The target was a peptidase M48 domain-containing protein from Saprospiraceae, and the sequence used may represent a single domain of it.

Target sequence: MRFYIGIILFLNGALSYGQEMSMLRQLDSLYYSSKLDSLERLYGTHKEIPHEYRLAVLVSLSFYPELIQTPITFKYRNISTSMNSRPQLLSMISLDPQKRKYVVRINKLHQNGFINLQKVPFNALVGLIGHELSHIVDYESKADIEIVLRALSYLNIRTKTIFEKSIDKKTIQHGLGWCLFDWSTYVLNQSGASMDYKAFKKRVYLEPIEIQEKILYYFLTASNAIPQDHH

Starting design, a three-helix minibinder of 83 residues: MSEATKEAGKELEKLAYKLTKKKTVPQPEKYIAVAEELIAMQKASYKESGGEKSIGAVIYLLEKVLDGIKEVKAIQKAEDAAQ

The predicted pose of the binder on its target:
Amino acid sequence: MRFYIGIILFLNGALSYGQEMSMLRQLDSLYYSSKLDSLERLYGTHKEIPHEYRLAVLVSLSFYPELIQTPITFKYRNISTSMNSRPQLLSMISLDPQKRKYVVRINKLHQNGFINLQKVPFNALVGLIGHELSHIVDYESKADIEIVLRALSYLNIRTKTIFEKSIDKKTIQHGLGWCLFDWSTYVLNQSGASMDYKAFKKRVYLEPIEIQEKILYYFLTASNAIPQDHH
Amino acid sequence: MSEATKEAGKELEKLAYKLTKKKTVPQPEKYIAVAEELIAMQKASYKESGGEKSIGAVIYLLEKVLDGIKEVKAIQKAEDAAQ
């Protein structure tokens, strides 16, 4: 395993930044903390971020260059999951995807089996935020009527599972695979989340071993998808 | 299906109706295909579940949105013929 990863990274040194970032096992929070002003300048445009999550959100945003100009507001709410993201309804009335604004809702509840996001390790938190940003990327590819069709399909947990696992794959493709692995591992093995919430997470999202397999699969298949030339 | 889930479905249906009423669904053929694919997924899920009512309600709601998109297509075709 280690030789394959090392060889693939070396052989694909010209690969896009996102592909190489998916092989990083851990992001160094001290390194990124020292660059907070730069991150804010590069990725903070049109973003409203609570102070407690500023570093983790900006680091996550740095893996999503397509969202640099996208208006996103992070707000605290009482919700049934740790985070969720959705278009603002008023911005959908314009029917122009480029005029859409997004809200990422951060759960305020952290008692009785809910996860206290302020105690989540940095890499796991970046993975969770990356998952929500991948939803926004997916919304940006869709007309408003497609978003409504998708939302109706989410009412069936079997189709919700298909879509949420595709969002996990998109998160891995953006270079946050190990961060997502850390989030899934934290929720299932280290958090005080209720058994019902853990069962829900196992059903609807990729489990840690599945994430690990997708990291390797995506890296290998993306390398093979490079156009043939001579060389 | 929970009362919260039924309420969410009703709100989504209202939004879909507003979108189709405004005749702002560009390229309705594309979204007919998208809706039909999603309905097929729901019908397969419905069969596998042994006919679960909550999945049947999702199929019903998706089929209503599909009908709205088809109406937009018919209106656009009539407008194009009038050119």
């Amino acid at each position: 395993m280690r030789f394959y990863i090392g060889i693939i990274l070396f052989l694909n040194g010209a690969l896009s930044y996102g592909q190489e970032m998916s092989m990083l096992r851990q992001l160094d929070s001290l390194y990124y903390s020292s660059k907070l002003d730069s991150l804010e300048r590069l990725y903070g445009t049109h973003k409203e971020i609570p102070h407690e999550y500023r570093l983790a959100v900006l680091v996550s945003l740095s893996f999503y260059p397509e969202l640099i100009q996208t208006p996103i507001t992070f707000k605290y709410r009482n919700i049934s999951t740790s985070m969720n993201s959705r278009p603002q309804l008023l911005s959908m009335i314009s029917l122009d995807p480029q005029k859409r604004k997004y809200v990422v809702r951060i759960n305020k509840l952290h008692q009785n089996g809910f996860i206290n996001l302020q105690k989540v390790p940095f890499n796991a938190l970046v993975g969770l935020i990356g998952h929500e940003l991948s939803h926004i990327v997916d919304y940006e590819s869709k007309a408003d009527i497609e978003i409504v069709l998708r939302a109706l399909s989410y009412l069936n947990i079997r189709t919700k599972t298909i879509f949420e696992k595709s969002i996990d794959k998109k998160t891995i493709q953006h270079g946050l695979g190990w961060c997502l692995f850390d989030w899934s591992t934290y929720v299932l093995n280290q958090s005080g989340a209720s058994m019902d919430y853990k069962a829900f997470k196992k059903r609807v999202y990729l489990e840690p071993i599945e994430i690990q397999e997708k990291i390797l699969y995506y890296f290998l298949t993306a390398s093979n998808a490079i156009p043939q030339d001579h060389h | 299906m929970s009362e919260a889930t039924k309420e969410a479905g009703k709100e989504l249906e209202k939004l879909a109706y507003k979108l189709t009423k405004k005749k702002t669904v560009p390229q309705p053929e594309k979204y007919i295909a998208v809706a039909e694919e999603l309905i097929a997924m729901q019908k397969a899920s419905y069969k596998e579940s042994g006919g679960e009512k909550s999945i049947g309600a999702v199929i019903y709601l998706l089929e209503k949105v599909l009908d709205g998109i088809k109406e937009v297509k018919a209106i656009q075709k009539a407008e194009d013929a009038a050119q």

The site was a mostly helical stretch of the target from Ala143 to Phe163, together with Leu89 and Met92. It presented a row of aliphatic side chains (Ile145, Val148, Leu149, Leu152 and Leu155), followed by the polar Asn156, Arg158 and Thr159.

All structures and effects on binding described here were inferred by computation, not observed experimentally. Each trial mutated the binder and was compared with the parent sequence, meaning the best design at that point.

## Trial 1

Gln42→Pro + Ser49→Trp gave a large predicted loss. In binder helix 2, Gln42 had hydrogen-bonded to target Asn156 and Thr159, while Ser49 only grazed target Arg158. The variant could not be placed reliably. Proline removed the side-chain amide and may have distorted the helix, although the tryptophan could also have contributed.

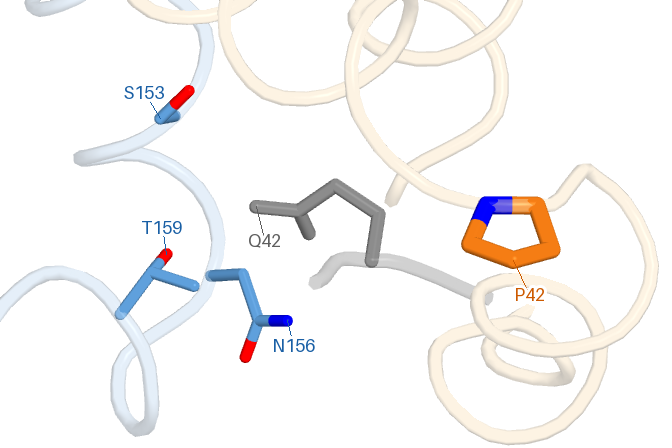
Gln42→Pro overlaid on the parent pose, with the old side chain gray, the new one orange, and target Ser153, Asn156 and Thr159 blue. The close-ups each come from a single predicted structure, whose polar contacts are dashed; the text follows the consensus of the predictions, so the two can differ.

## Trial 2

With Ala35→Trp + Glu48→Gln + Leu62→Met, predicted affinity fell sharply. Binder Ala35 and Leu62 had both rested on target Leu149, the latter also reaching target Leu152, and binder Glu48 had formed a salt bridge with target Arg158. No dependable complex emerged. Crowding by tryptophan was one plausible cause, and loss of the charge pair another.

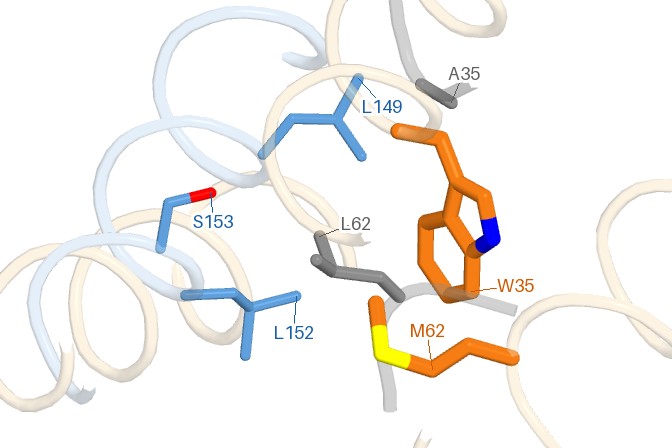
Leu62→Met and Ala35→Trp overlaid on the parent pose near target Leu149, Leu152 and Ser153.

## Trial 3

Leu38→Met + Val65→Lys ranked far lower, and its binding mode was uncertain. Binder Leu38 had contacted target Leu149 and Phe163, while Val65, in helix 3, lay against target Ile145 and Leu149. Burying a lysine charge there was probably more disruptive than the conservative change to methionine.

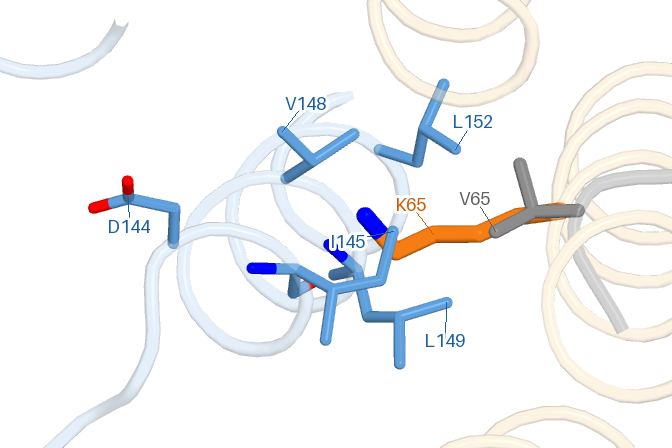
Val65→Lys overlaid on the parent pose near target Ile145, Val148 and Leu149.

## Trial 4

A large predicted loss followed Gln42→Phe + Leu62→Gln. Phenylalanine could not supply the hydrogen bonds to target Asn156 and Thr159, and glutamine put a polar group where leucine had met target Leu149 and Leu152. Either mismatch might explain why no convincing complex was modelled.

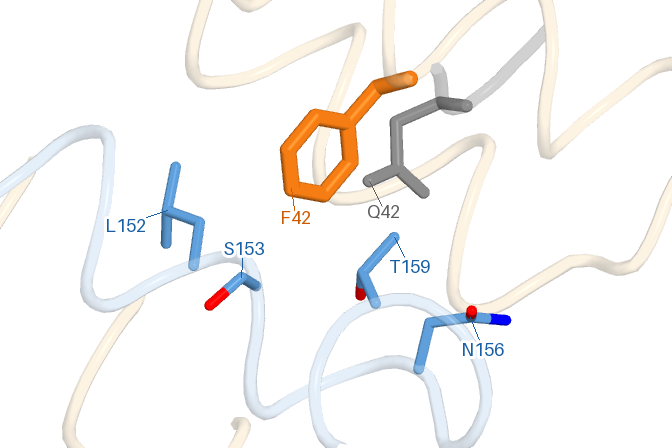
Gln42→Phe with target Leu152, Ser153, Asn156 and Thr159.

## Trial 5

Ser45→Lys + Ile69→Leu ranked far below the parent sequence, with no secure placement. Binder Ser45 had hydrogen-bonded to target Asn156, and Ile69, in helix 3, had touched target Ile145. Lysine was probably too long to stand in for serine, while leucine's different branching may have altered the packing.

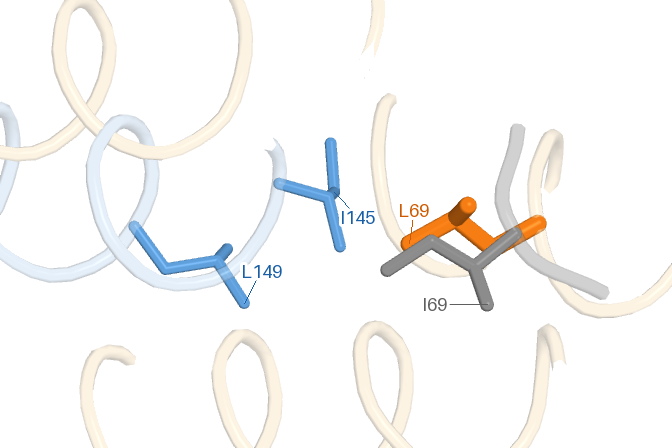
Ile69→Leu overlaid on the parent pose near target Ile145 and Leu149.

## Trial 6

For Thr5→Met + Gln42→Leu + Leu62→Asn, predicted affinity fell steeply. Thr5, in binder helix 1, had leaned on target Leu155. The other mutations echoed trial 4, removing an amide beside target Asn156 and introducing one beside target Leu149 and Leu152. This reversal of polarity was a likely cause, but the new contacts could not be resolved.

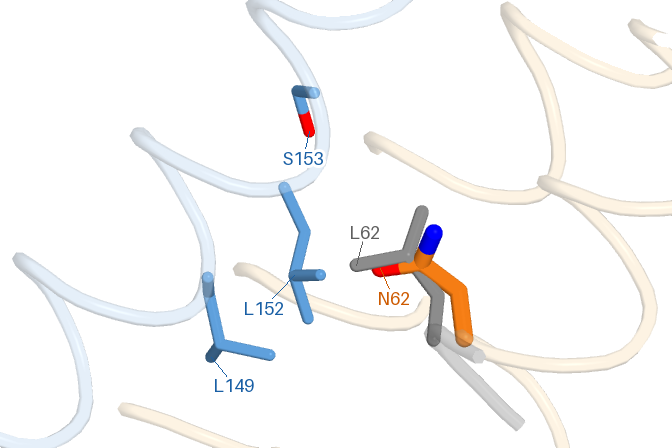
Leu62→Asn overlaid on the parent pose near target Leu149, Leu152 and Ser153.

## Trial 7

Ala4→Lys + Ala44→Glu gave a predicted gain and became the parent sequence. Neither position, in helices 1 and 2 respectively, made persistent contact with the target before or after, and binder Gln42 lost its hydrogen bond to target Thr159. The contacts therefore did not explain the gain.

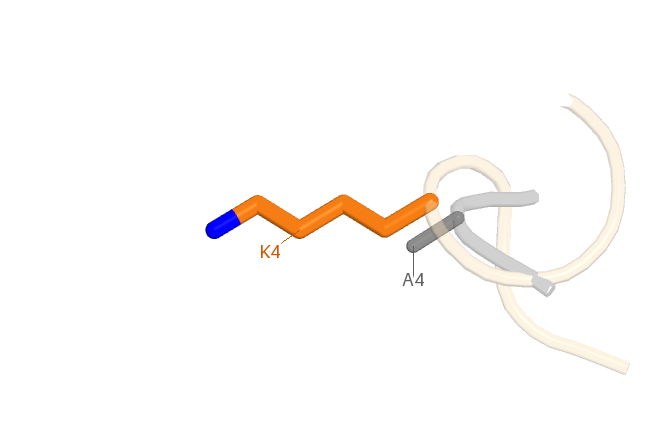
Ala4→Lys, with no target residue near enough to be drawn.

## Trial 8

Gln42→Phe + Ile69→Glu ranked far lower than the new parent sequence and had no well-defined position on the target. The mutations removed the amide bonded to target Asn156 and introduced a carboxylate where isoleucine had met target Ile145. Both ends of the interface may have suffered.

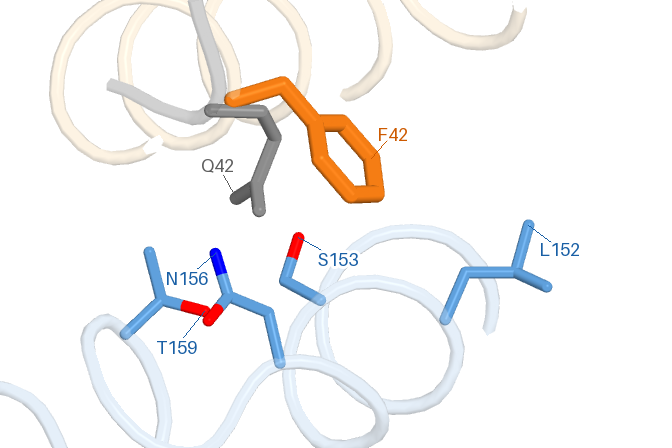
Gln42→Phe overlaid on the parent pose near target Leu152, Asn156 and Thr159.

## Trial 9

With Glu7→Lys + Val58→Ile, predicted affinity rose, and both mutations were carried forward. In binder helix 3, Val58 had contacted target Leu155, whereas Ile58 reached target Asn156 as well. Binder Gln42 also regained its hydrogen bond to target Thr159. Isoleucine's extra carbon plausibly improved the fit, although an effect of binder position 7, which had no stable target contact in either form, was not excluded.

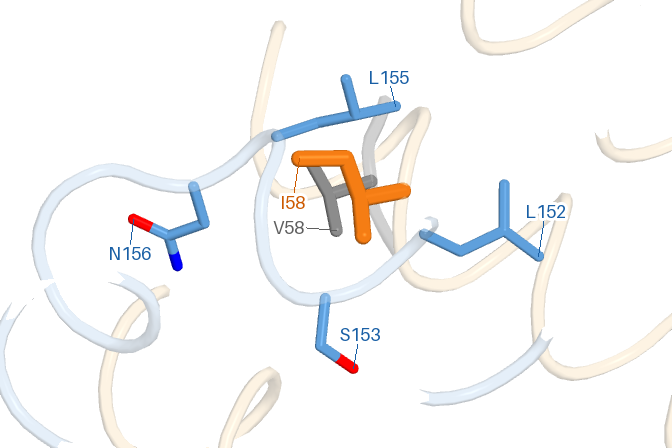
Val58→Ile with target Leu152, Ser153, Leu155 and Asn156.

## Trial 10

Ala8→Asn + Leu12→Glu produced a large predicted loss, leaving the complex poorly defined. In binder helix 1, Leu12 had covered target Val148, Ala151 and Leu152, while Ala8 only brushed target Leu155. Glutamate would be costly to strip of water against that nonpolar patch, making it the likelier cause.

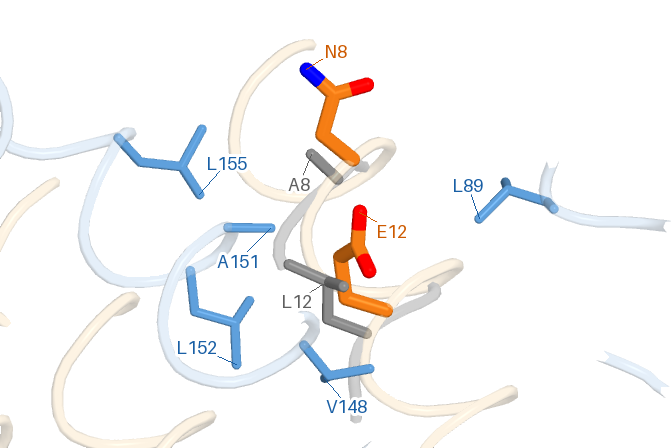
Leu12→Glu and Ala8→Asn with target Val148, Ala151, Leu152 and Leu155.

## Trial 11

After Ser45→Thr + Ile58→Leu, predicted affinity fell markedly. Both original residues had contacted target Asn156, the serine through a hydrogen bond, and the isoleucine had also met target Leu155. The variant kept a hydroxyl and an aliphatic chain yet could not be positioned with confidence, suggesting that shape mattered at one or both positions.

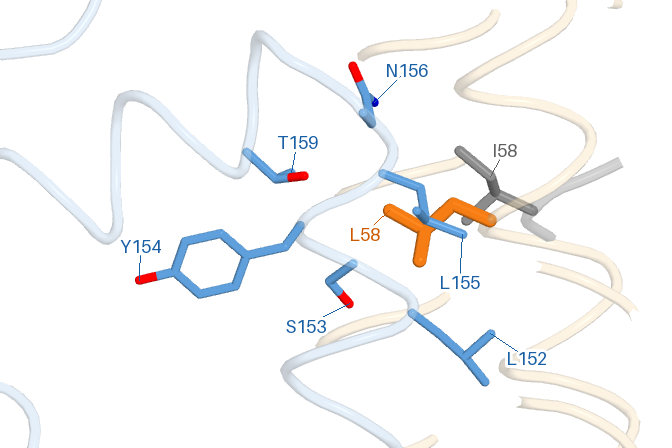
Ile58→Leu overlaid on the parent pose near target Leu152, Leu155 and Asn156.

## Trial 12

Val34→Tyr + Ser45→Trp ranked far lower. In binder helix 2, Val34 had only skimmed target Glu146 and Leu149; Tyr34 lay against both and target Lys142, and hydrogen-bonded to target Arg150. Binder Trp45 exchanged serine's hydrogen bond to target Asn156 for packing against target Arg158, Thr159 and Ile162.

Elsewhere, binder Lys30 gained a salt bridge with target Glu146, but binder Met41 lost contact with target Thr159, as did binder Ile55 with target Asn156. The added contacts apparently did not compensate for a disturbed fit around target Asn156.

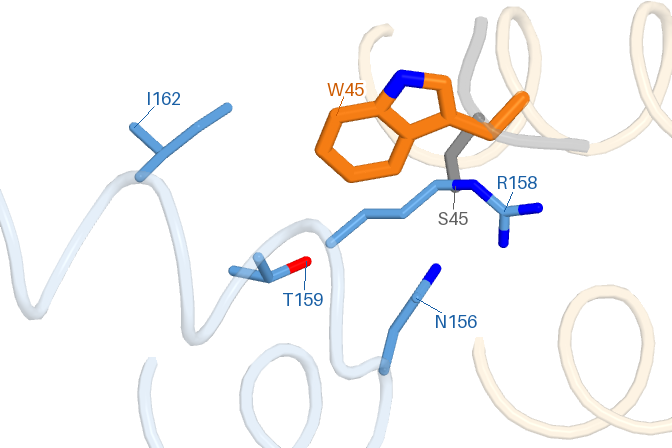
Ser45→Trp with target Asn156, Arg158, Thr159 and Ile162.

## Trial 13

Lys6→Leu + Gly9→Ala + Lys22→Asn ranked higher and replaced the parent sequence. All three lay in binder helix 1. Position 9 remained at the fringe of target Leu152 and Leu155, and the others made no lasting target contact before or after. The contacts offered no explanation, though alanine may have stabilized the helix relative to glycine.

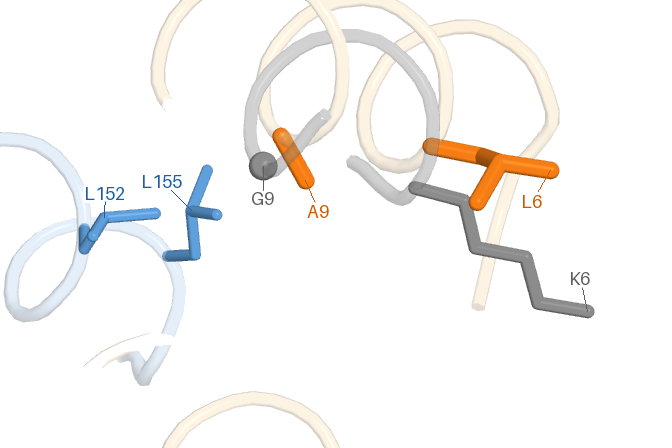
Gly9→Ala and Lys6→Leu with target Leu152 and Leu155.

## Trial 14

Leu61→Met + Val65→Trp brought a large predicted loss, without a trustworthy model of the complex. In binder helix 3, Leu61 had met target Leu152, and Val65 had met target Ile145 and Leu149. Both replacements were hydrophobic, so size or shape was the probable difficulty, particularly with tryptophan in a space that had held valine.

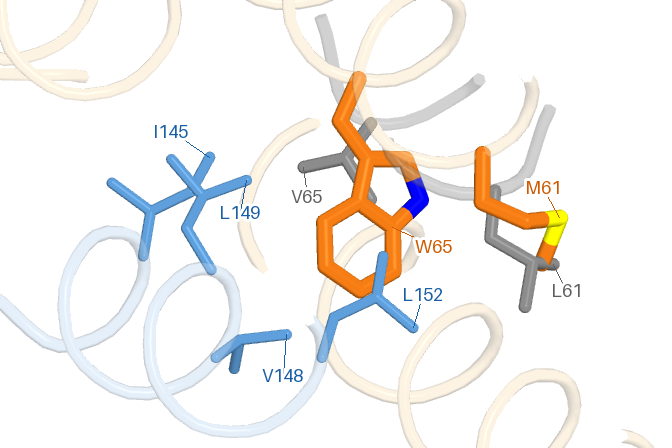
Val65→Trp and Leu61→Met with target Ile145, Val148, Leu149 and Leu152.

## Trial 15

With Leu19→Ala + Leu61→Gln, predicted affinity fell substantially and the binder's placement became uncertain. Leu19, late in binder helix 1, had rested against target Asp144 and Ile145. Alanine probably could not reach as far, and glutamine would have offered target Leu152 a polar neighbour in place of a leucine.

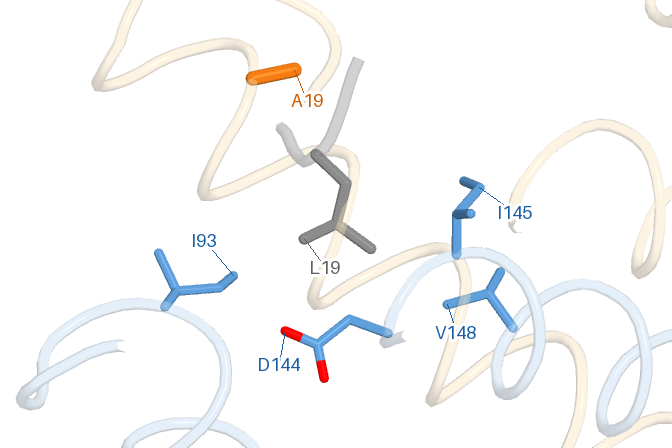
Leu19→Ala overlaid on the parent pose near target Ile93, Asp144, Ile145 and Val148.

## Trial 16

Leu12→Asn + Glu48→Leu ranked far lower, with no clear binding mode. In this parent sequence, binder Glu48 no longer contacted the target consistently. The more likely cause was therefore the polar asparagine, a poor substitute for leucine against target Val148, Ala151 and Leu152.

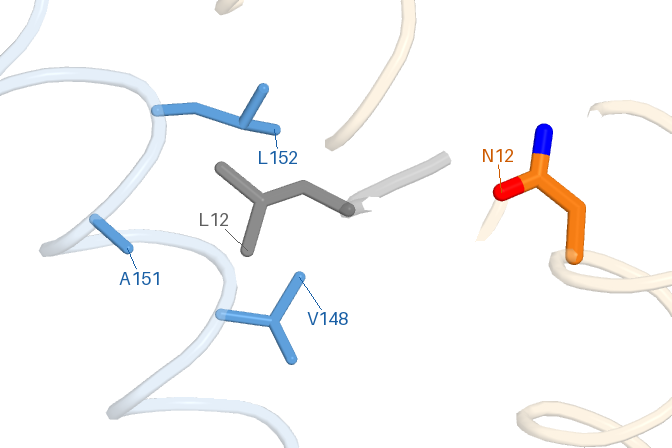
Leu12→Asn overlaid on the parent pose near target Val148, Ala151 and Leu152.

## Trial 17

Leu12→Gln + Glu48→Lys resulted in a large predicted loss. Binder Gln12 retained the contacts with target Ala151 and Leu152 but not Val148, while binder position 48 had no stable target contact in either form. Less complete, more polar coverage of this patch was consistent with trials 10 and 16, although the charge reversal could have contributed.

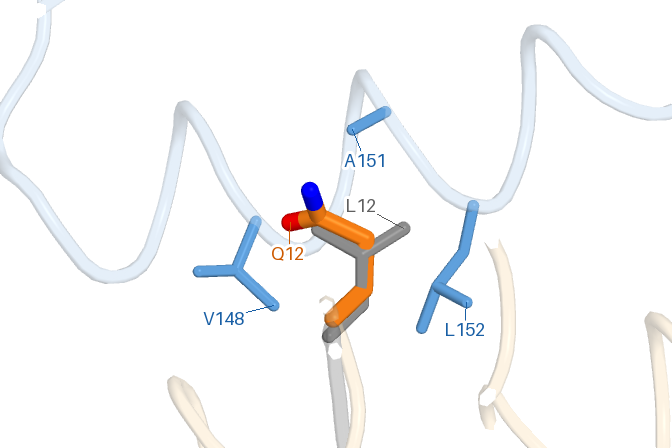
Leu12→Gln with target Val148, Ala151 and Leu152.

## Trial 18

For Leu19→Glu + Ala35→Glu, predicted affinity fell sharply, and no reliable arrangement of the two chains was found. One glutamate replaced the leucine beside target Asp144 and Ile145, risking repulsion from the aspartate. The other replaced the alanine against target Leu149, where a larger, charged group was probably hard to accommodate.

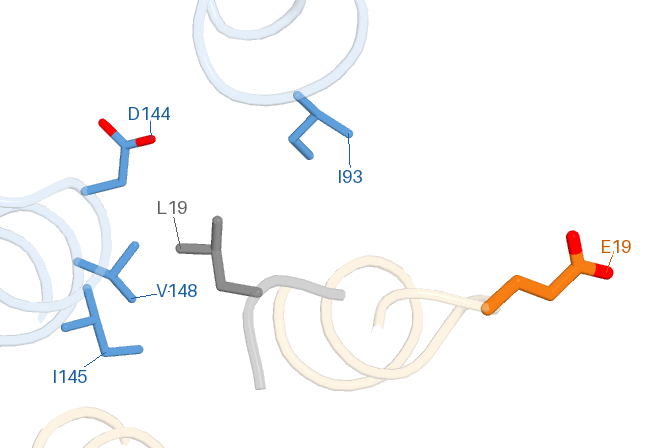
Leu19→Glu overlaid on the parent pose near target Ile93, Asp144, Ile145 and Val148.

## Final design

The best design was that of trial 13: MSEKTLKAAKELEKLAYKLTKNKTVPQPEKYIAVAEELIAMQKESYKESGGEKSIGAIIYLLEKVLDGIKEVKAIQKAEDAAQ

It carried Ala4→Lys + Lys6→Leu + Glu7→Lys + Gly9→Ala + Lys22→Asn + Ala44→Glu + Val58→Ile, ranked far higher than the starting design, and had a confidently predicted interface. Of the mutated residues, only Ile58 made substantial contact with the target.

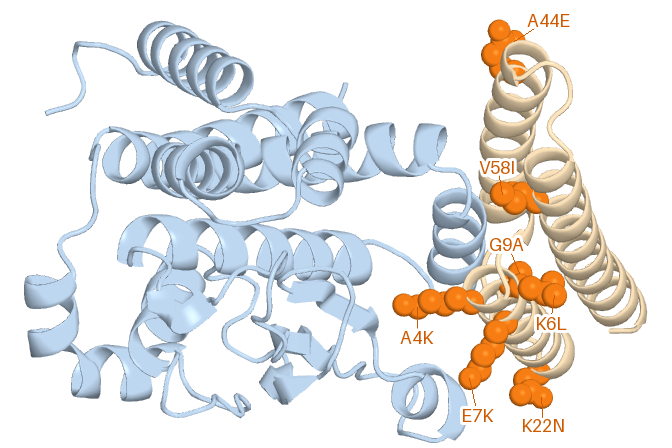
The final complex, with the target pale blue, the binder pale orange, and side chains differing from the starting design as orange spheres.

## What the predictions favored

The predictions favored a close-fitting nonpolar face against the target's aliphatic row. From binder helix 1, Leu12 covered target Val148, Ala151 and Leu152, and Leu19 met target Asp144 and Ile145. Binder Ala35, Leu38, Leu61, Leu62, Val65 and Ile69 together covered target Ile145, Leu149 and Leu152, with compact side chains apparently preferred at positions 35 and 65. Binder Leu15, Tyr31, Met41 and Ile55 also formed part of the interface but were never varied.

Around target Asn156, the favored binder residues were the amide Gln42, which also bonded to target Thr159, the small hydroxyl-bearing Ser45, and the β-branched Ile58. Positions with little or no target contact accepted varied changes, including new charges.

Because every trial combined mutations, these individual preferences remained inferences. Taken together, the predictions argued against polar or charged residues on the binder's nonpolar face, tryptophan at positions 35 and 65, proline or hydrophobic residues at position 42, and side chains larger than serine at position 45.